Q: What are the two sequences?

A: The target is a mycobacterial DUF4189 domain-containing protein, possibly just one domain: MTTTFRRRASLAVAGLATAAALTGVFSPRAVAIGNGPLPELPIPPPIRYGAIAVAPDSAAAKTRNHRTRASAESAALKKCGVTGCTVLSSFTQCGAVAHDGITLQGGTGPTRAAAEDDALTRLGGGRIITWACN

The starting binder is a nanobody, numbered sequentially along its chain: QVQLVESGGGLVQAGGSLRLSCVVSGSEFFTRATGWYRQAPGKQRELVAAIGSLGTTEYVDSVKGRFTISKDNAKKTVYLQMNSLKPEDTADYFCNLSKKFDSLDGVWGQGTQVTVSS

Folding the sequences together gives this model.
Amino acid sequence: MTTTFRRRASLAVAGLATAAALTGVFSPRAVAIGNGPLPELPIPPPIRYGAIAVAPDSAAAKTRNHRTRASAESAALKKCGVTGCTVLSSFTQCGAVAHDGITLQGGTGPTRAAAEDDALTRLGGGRIITWACN
Amino acid sequence: QVQLVESGGGLVQAGGSLRLSCVVSGSEFFTRATGWYRQAPGKQRELVAAIGSLGTTEYVDSVKGRFTISKDNAKKTVYLQMNSLKPEDTADYFCNLSKKFDSLDGVWGQGTQVTVSS
């Protein structure tokens, strides 16, 4: 099942003498010169959200692939389920949480490694306790 | 804004006990370290005890065995139980919320005076 929506590259209007239309322009698409169909362009997947919440006793709860940031965070807090649960990472790609025995610090990034590096850099050292990606 | 409010200071005779409280008004309580510091007249502020977000504790050597730091997550409060007090413990005591133990950065309370008479 593809998560990509087919998109006509229609902002385009390249090569047509007067097709400066605002119809999507595009390139094109919609209006193919000649008889061939426009190529199917991949579209980006919809933005999805995840969150990591951590309890005071270090237990972590993670959510992924929510349609909104608020939903991801609320679900993570509910799953974490105790007083003092705190959302430490709220991410669209990857998130991570580090601790150094003293402080908990979250991070985010386009990859697991980037999110982990972000958490460790913001903390100034420590160890990763959990991570998640959409 | 995060705010810290200390209480529990006072005058006590040597050998006595006091419990200091630090109430923290923000969720940073759960993710950062809370420390008790003290400053005697003419001296630099020094760490007394600290507790990390996950419960790890640290004490300066001069108070080990006499002072205990603890936290109540439901009340967002850090306690310093001070037993077997000595005149040398006389100081202003300050609560601090920061990312590291023994750090002068972060958010400070206004302090509470502890005076130990001989």
């Amino acid at each position: 099942m593809t998560t990509t929506f087919r998109r006509r590259a229609s902002l385009a209007v390249a090569g047509l003498a007067t097709a400066a239309a605002l119809t999507g322009v595009f390139s094109p698409r919609a209006v193919a010169i000649g008889n061939g169909p426009l190529p199917e362009l991949p579209i980006p997947p919809p933005i999805r959200y995840g969150a990591i919440a951590v309890a005071p006793d270090s237990a972590a709860a993670k959510t992924r692939n929510h349609r909104t940031r608020a939903s991801a965070e609320s679900a993570a807090l509910k799953k974490c389920g105790v007083t003092g649960c705190t959302v430490l990472s709220s991410f669209t790609q990857c998130g991570a949480v580090a601790h150094d025995g003293i402080t908990l610090q979250g991070g985010t990034g386009p990859t697991r490694a980037a999110a982990e590096d972000d958490a460790l850099t913001r903390l100034g050292g420590g160890r990763i306790i959990t991570w998640a990606c959409n | 804004q995060v705010q810290l409010v200390e209480s529990g200071g006072g005058l006590v005779q040597a050998g006595g006990s006091l419990r200091l409280s630090c109430v923290v008004s923000g969720s940073e309580f759960f993710t950062r370290a809370t420390g008790w510091y003290r400053q005697a007249p003419g001296k630099q502020r020094e760490l007394v005890a600290a507790i990390g977000s996950l419960g790890t504790t640290e004490y300066v050597d001069s108070v080990k065995g006499r002072f205990t730091i603890s936290k109540d997550n439901a009340k967002k409060t850090v306690y310093l139980q001070m037993n077997s007090l000595k005149p040398e413990d006389t100081a202003d005591y300050f609560c601090n919320l920061s990312k590291k133990f023994d750090s002068l950065d972060g958010v400070w309370g206004q302090g509470t005076q502890v005076t130990v008479s001989s």

Q: Where does it sit?

A: It lies along the target's G101–L104 stretch, with backbone hydrogen bonds from binder S53 to I102 and binder T31 to L104, and also reaches target P56, T86 and L88. All structures and outcomes here are computed, not measured.

Q: What do T31→I, R32→Y, S53→F and G55→D together do to affinity?

A: They reduce predicted affinity. The mutant has no dependable placement, leaving the hydrogen bonds from CDR1's T31 and CDR2's S53 in doubt. Phenylalanine may crowd the backbone pairing, but no swap is isolated.

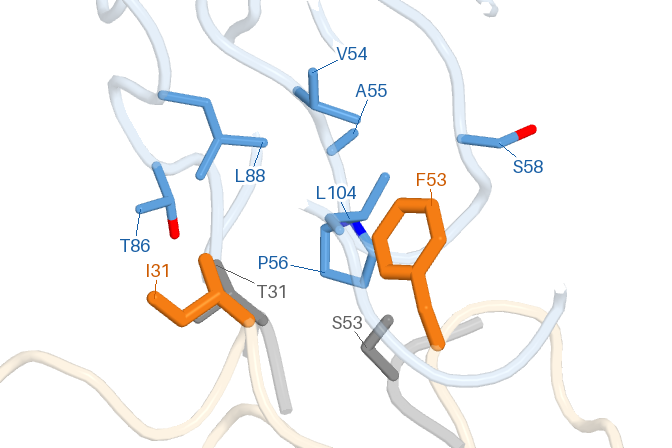
S53→F and T31→I, overlaid on the earlier pose near target P56, L88 and L104, with old side chains gray, new ones orange and target residues blue. Only one of the repeated predictions is pictured each time, with dashes for its possible hydrogen bonds; the text goes by what most predictions agree on, which may be fewer bonds.

Q: Do G52→E and K99→R disrupt association?

A: Yes, in the prediction, and the binder's position becomes uncertain. In CDR2, G52 only grazes target I102, while CDR3's K99 rests on T103. Glutamate may not fit where glycine does.

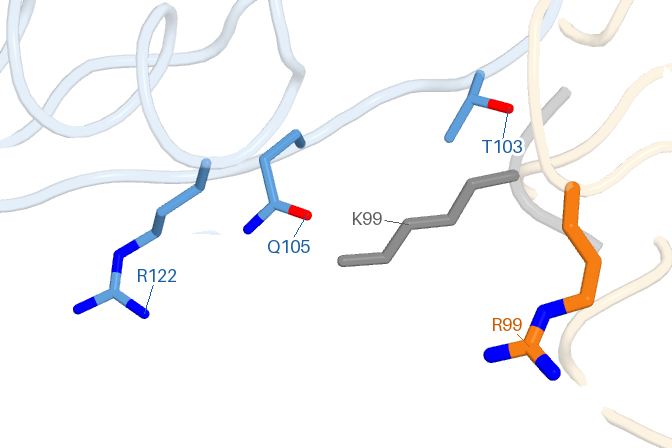
K99→R beside target T103, Q105 and R122.

Q: Are G52→V and T56→N likely to reinforce the interaction?

A: No, they are predicted to undermine it, with no reliable arrangement emerging. Valine adds bulk near target I102, and asparagine replaces a CDR2 threonine that hydrogen-bonds to the target's G101 backbone. Either could matter.

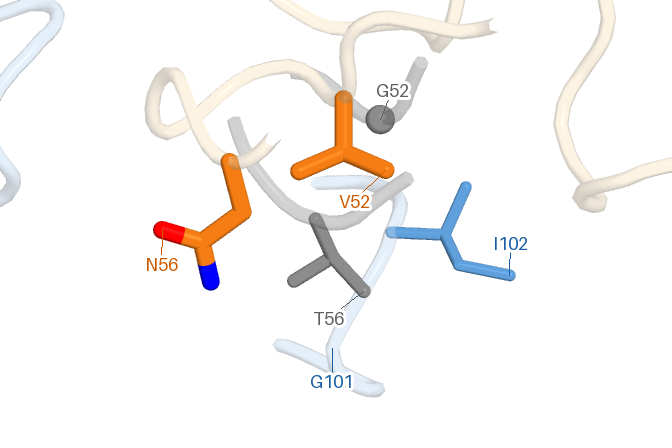
G52→V and T56→N near target G101 and I102.

Q: What is your estimate for F30→G with T56→I?

A: Weaker binding, by this estimate, and an unsettled pose. CDR1 loses the ring lying against target G84, and isoleucine lacks threonine's hydroxyl for bonding to G101.

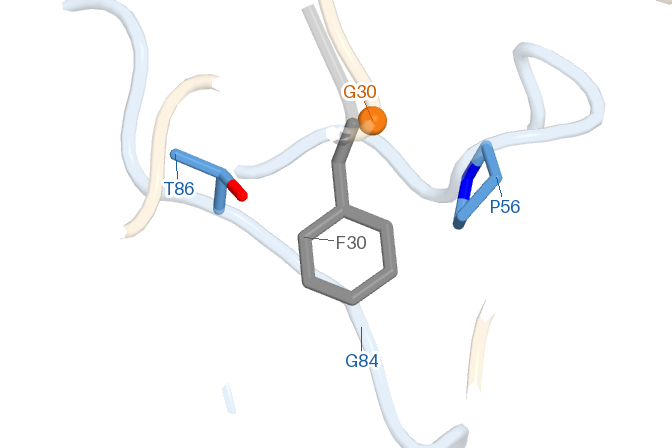
F30→G near target P56, G84 and T86.

Q: What do F30→S, T31→N, A33→L and L54→F do to binding?

A: They weaken predicted binding, and no clear complex forms. Three replace residues that nestle against the target: F30 at G84, T31 at T86 and L88, and L54 at P56, S58, H99 and L104. Leucine also enlarges position 33, near target I102 and T103. The cause cannot be separated out.

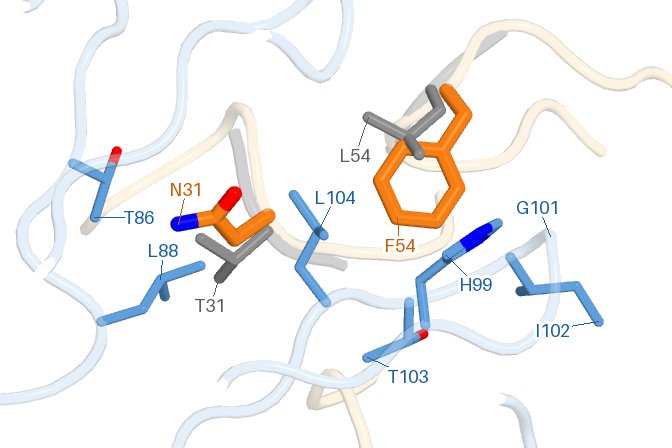
L54→F and T31→N, overlaid on the earlier pose near target T86, L88, H99 and L104.

Q: How do G52→H and K100→D affect affinity?

A: Predicted affinity falls, and the placement is unreliable. Both original residues only brush target I102, with K100 also near T103 and L123. Histidine may crowd position 52, though the charge reversal in CDR3 could contribute.

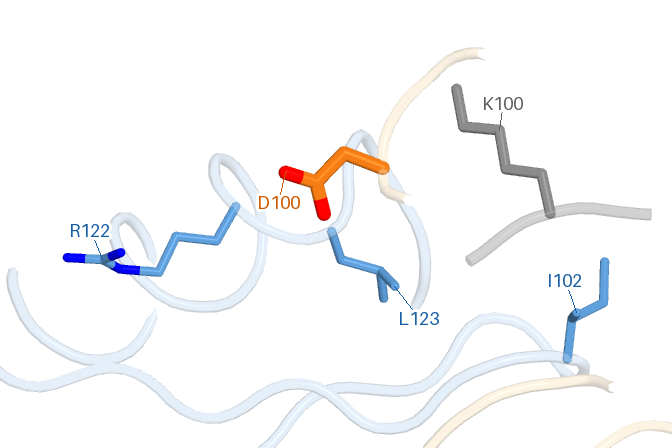
K100→D, overlaid on the earlier pose near target I102, R122 and L123.

Q: Do S53→A and T56→R disrupt association?

A: No, predicted association is strongly promoted, and this becomes the working design. A53 keeps the backbone pairing with target I102 but drops serine's extra hydrogen bond. R56 gives up the bond to G101 and only skims target D100–I102. Meanwhile binder F30 gains P56 and T83, L54 gains G101, and framework N73 leaves P56. The loops may seat better, although neither swap is tested alone.

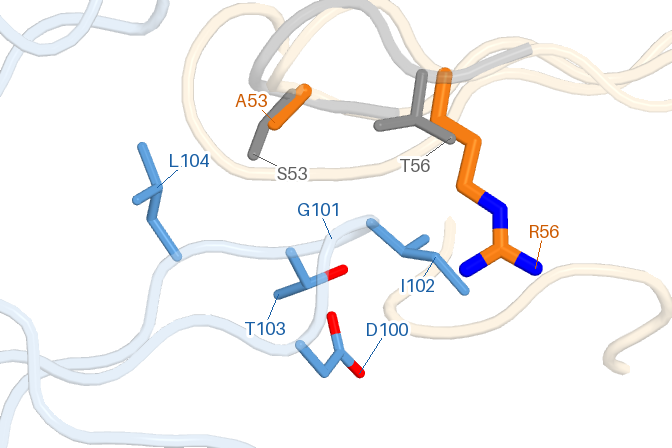
S53→A and T56→R along target D100–L104.

Q: Are F30→Y, T34→V, L54→M and K99→F likely to reinforce the interaction?

A: Yes, reinforcement is predicted, and all four enter the working design. F99 keeps its backbone bond and packing at target T103, trading a hydrogen bond to Q105 for contact with R122 and L123. A ring plausibly suits those nonpolar side-chain surfaces, but the credit is shared. Y30 keeps P56 and G84 while losing T83, M54 retains only H99, and position 34 still has no steady contact.

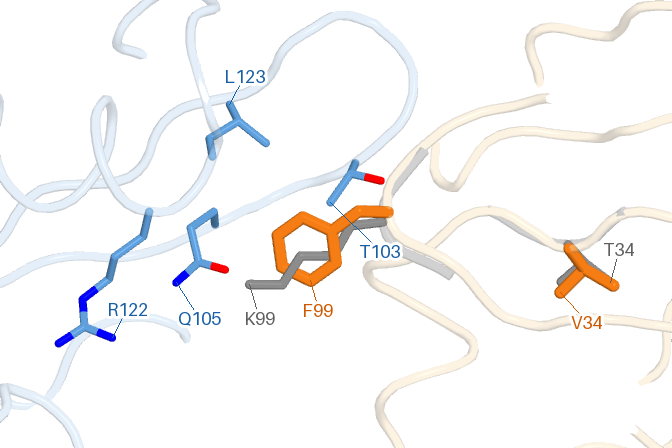
K99→F and T34→V, with target T103, Q105, R122 and L123.

Q: What is your estimate for Y30→R with G52→V?

A: Much weaker binding, by this estimate, with no trustworthy pose. Arginine replaces the ring against target P56 and G84, and valine again adds bulk beside I102.

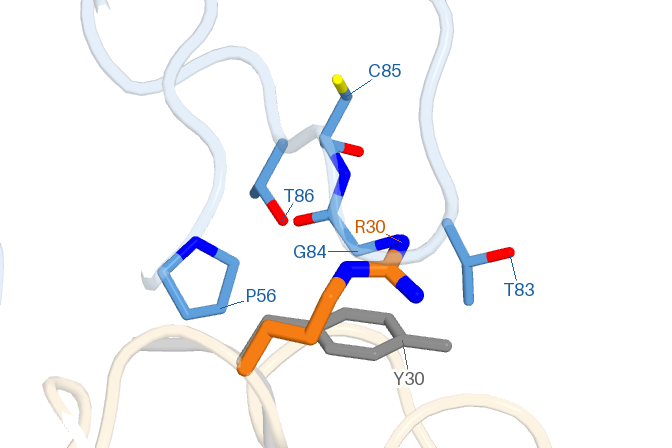
Y30→R, overlaid on the earlier pose near target P56, T83 and G84.

Q: What do S27→K, T31→V, R32→Y and R56→Y do to binding?

A: They weaken predicted binding, though the pose holds. V31 preserves threonine's packing on target T86, L88 and L104, and the backbone bond. Y32 now leans on T103, while K27 and Y56 remain marginal. These contacts don't explain the decline.

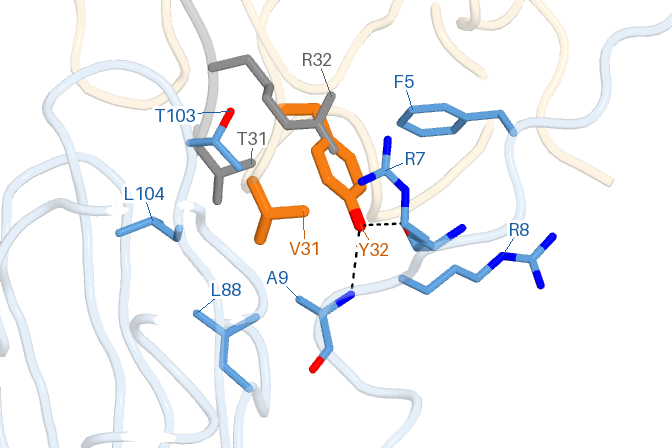
T31→V and R32→Y near target L88, T103 and L104.

Q: What do A33→F and R56→Y do to affinity?

A: They sharply reduce predicted affinity and leave the placement unresolved. The previous mutant holds its pose with Y56, so suspicion falls on F33, which may be too large beside target I102 and T103.

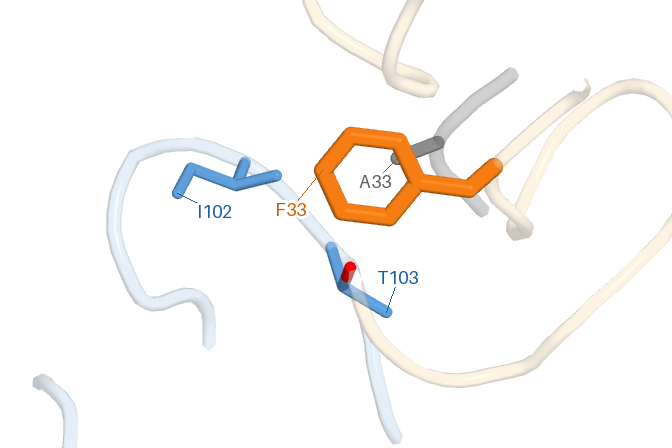
A33→F beside target I102 and T103.

Q: Do Y30→R, R32→G, M54→Q and F101→I disrupt association?

A: Yes, severely in the prediction, with no stable placement. The binder loses the rings lying on target P56 and I102, and its contact with H99 turns polar. Lost nonpolar packing is plausible, though G32 may also loosen CDR1.

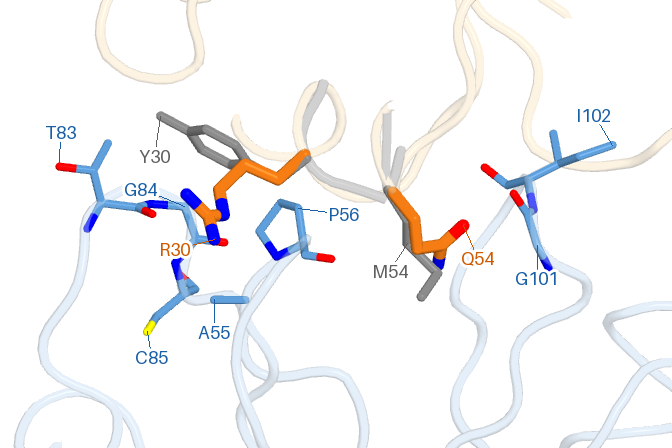
M54→Q and Y30→R, overlaid on the earlier pose near target P56, G84 and G101.

Q: Are M54→W and F101→I likely to reinforce the interaction?

A: No, they are predicted to undermine it badly, and the pose is unclear. Tryptophan may be too bulky at target H99, or isoleucine may cover I102 less well than the CDR3 phenylalanine.

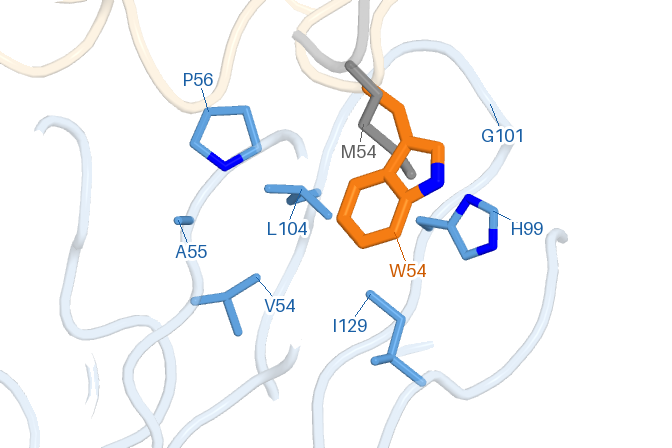
M54→W near target P56, H99 and L104.

Q: What is your estimate for Y30→G, A33→L, R56→K and K100→F?

A: Far weaker binding, by this estimate, without a credible arrangement. Removing ring 30 and enlarging residue 33 both echo earlier losses. R56 and K100 hardly reach target I102, so their contacts reveal little.

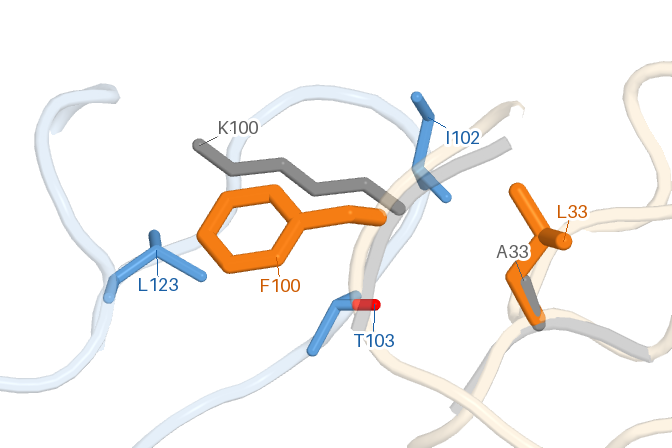
K100→F and A33→L, overlaid on the earlier pose near target I102, T103 and L123.

Q: What do R32→K and R56→Q do to binding?

A: They strengthen predicted binding, and both are kept. As before, position 32 grazes target I102 and T103, and position 56 grazes G101 and I102. Binder M54 gains contact with G101. Smaller side chains may ease the fit, but the contacts offer little explanation.

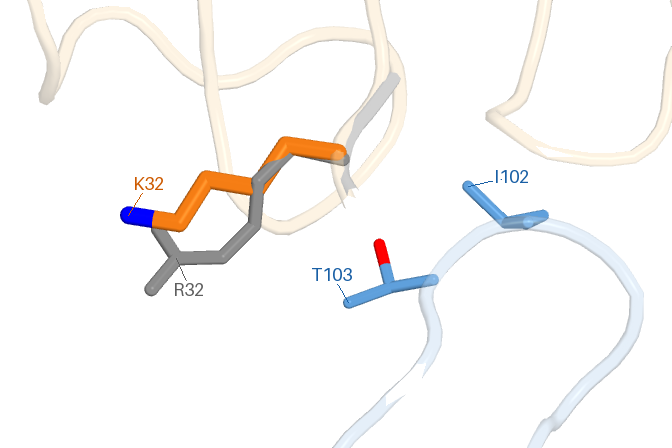
R32→K beside target I102 and T103.

Q: Which design is best overall?

A: This last one, which has a confidently modelled interface and far stronger predicted binding than the start: QVQLVESGGGLVQAGGSLRLSCVVSGSEFYTKAVGWYRQAPGKQRELVAAIGAMGQTEYVDSVKGRFTISKDNAKKTVYLQMNSLKPEDTADYFCNLSFKFDSLDGVWGQGTQVTVSS

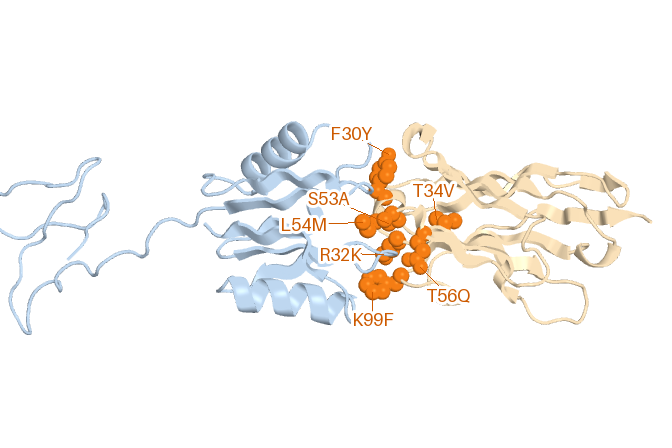
The final complex, with the target pale blue, the binder pale orange and changed side chains as orange spheres.

Q: What does this target want from a binder?

A: The predictions favor backbone hydrogen bonds from binder positions 53, 99 and 31 to target I102, T103 and L104, surrounded by largely nonpolar packing. The best design puts aromatic rings at 30 against P56 and G84, at 99 against T103 and L123, and at 101 against I102. It has threonine at 31 against T86 and L88, alanine at 53, and methionine at 54 against H99 and G101. Lysine at 32 and glutamine at 56 suit the edges.

The predictions disfavor enlarging G52 or A33, putting rings at 53 or 54, and removing those at 30 or 101. Every mutant carries several swaps, so these preferences remain inferences.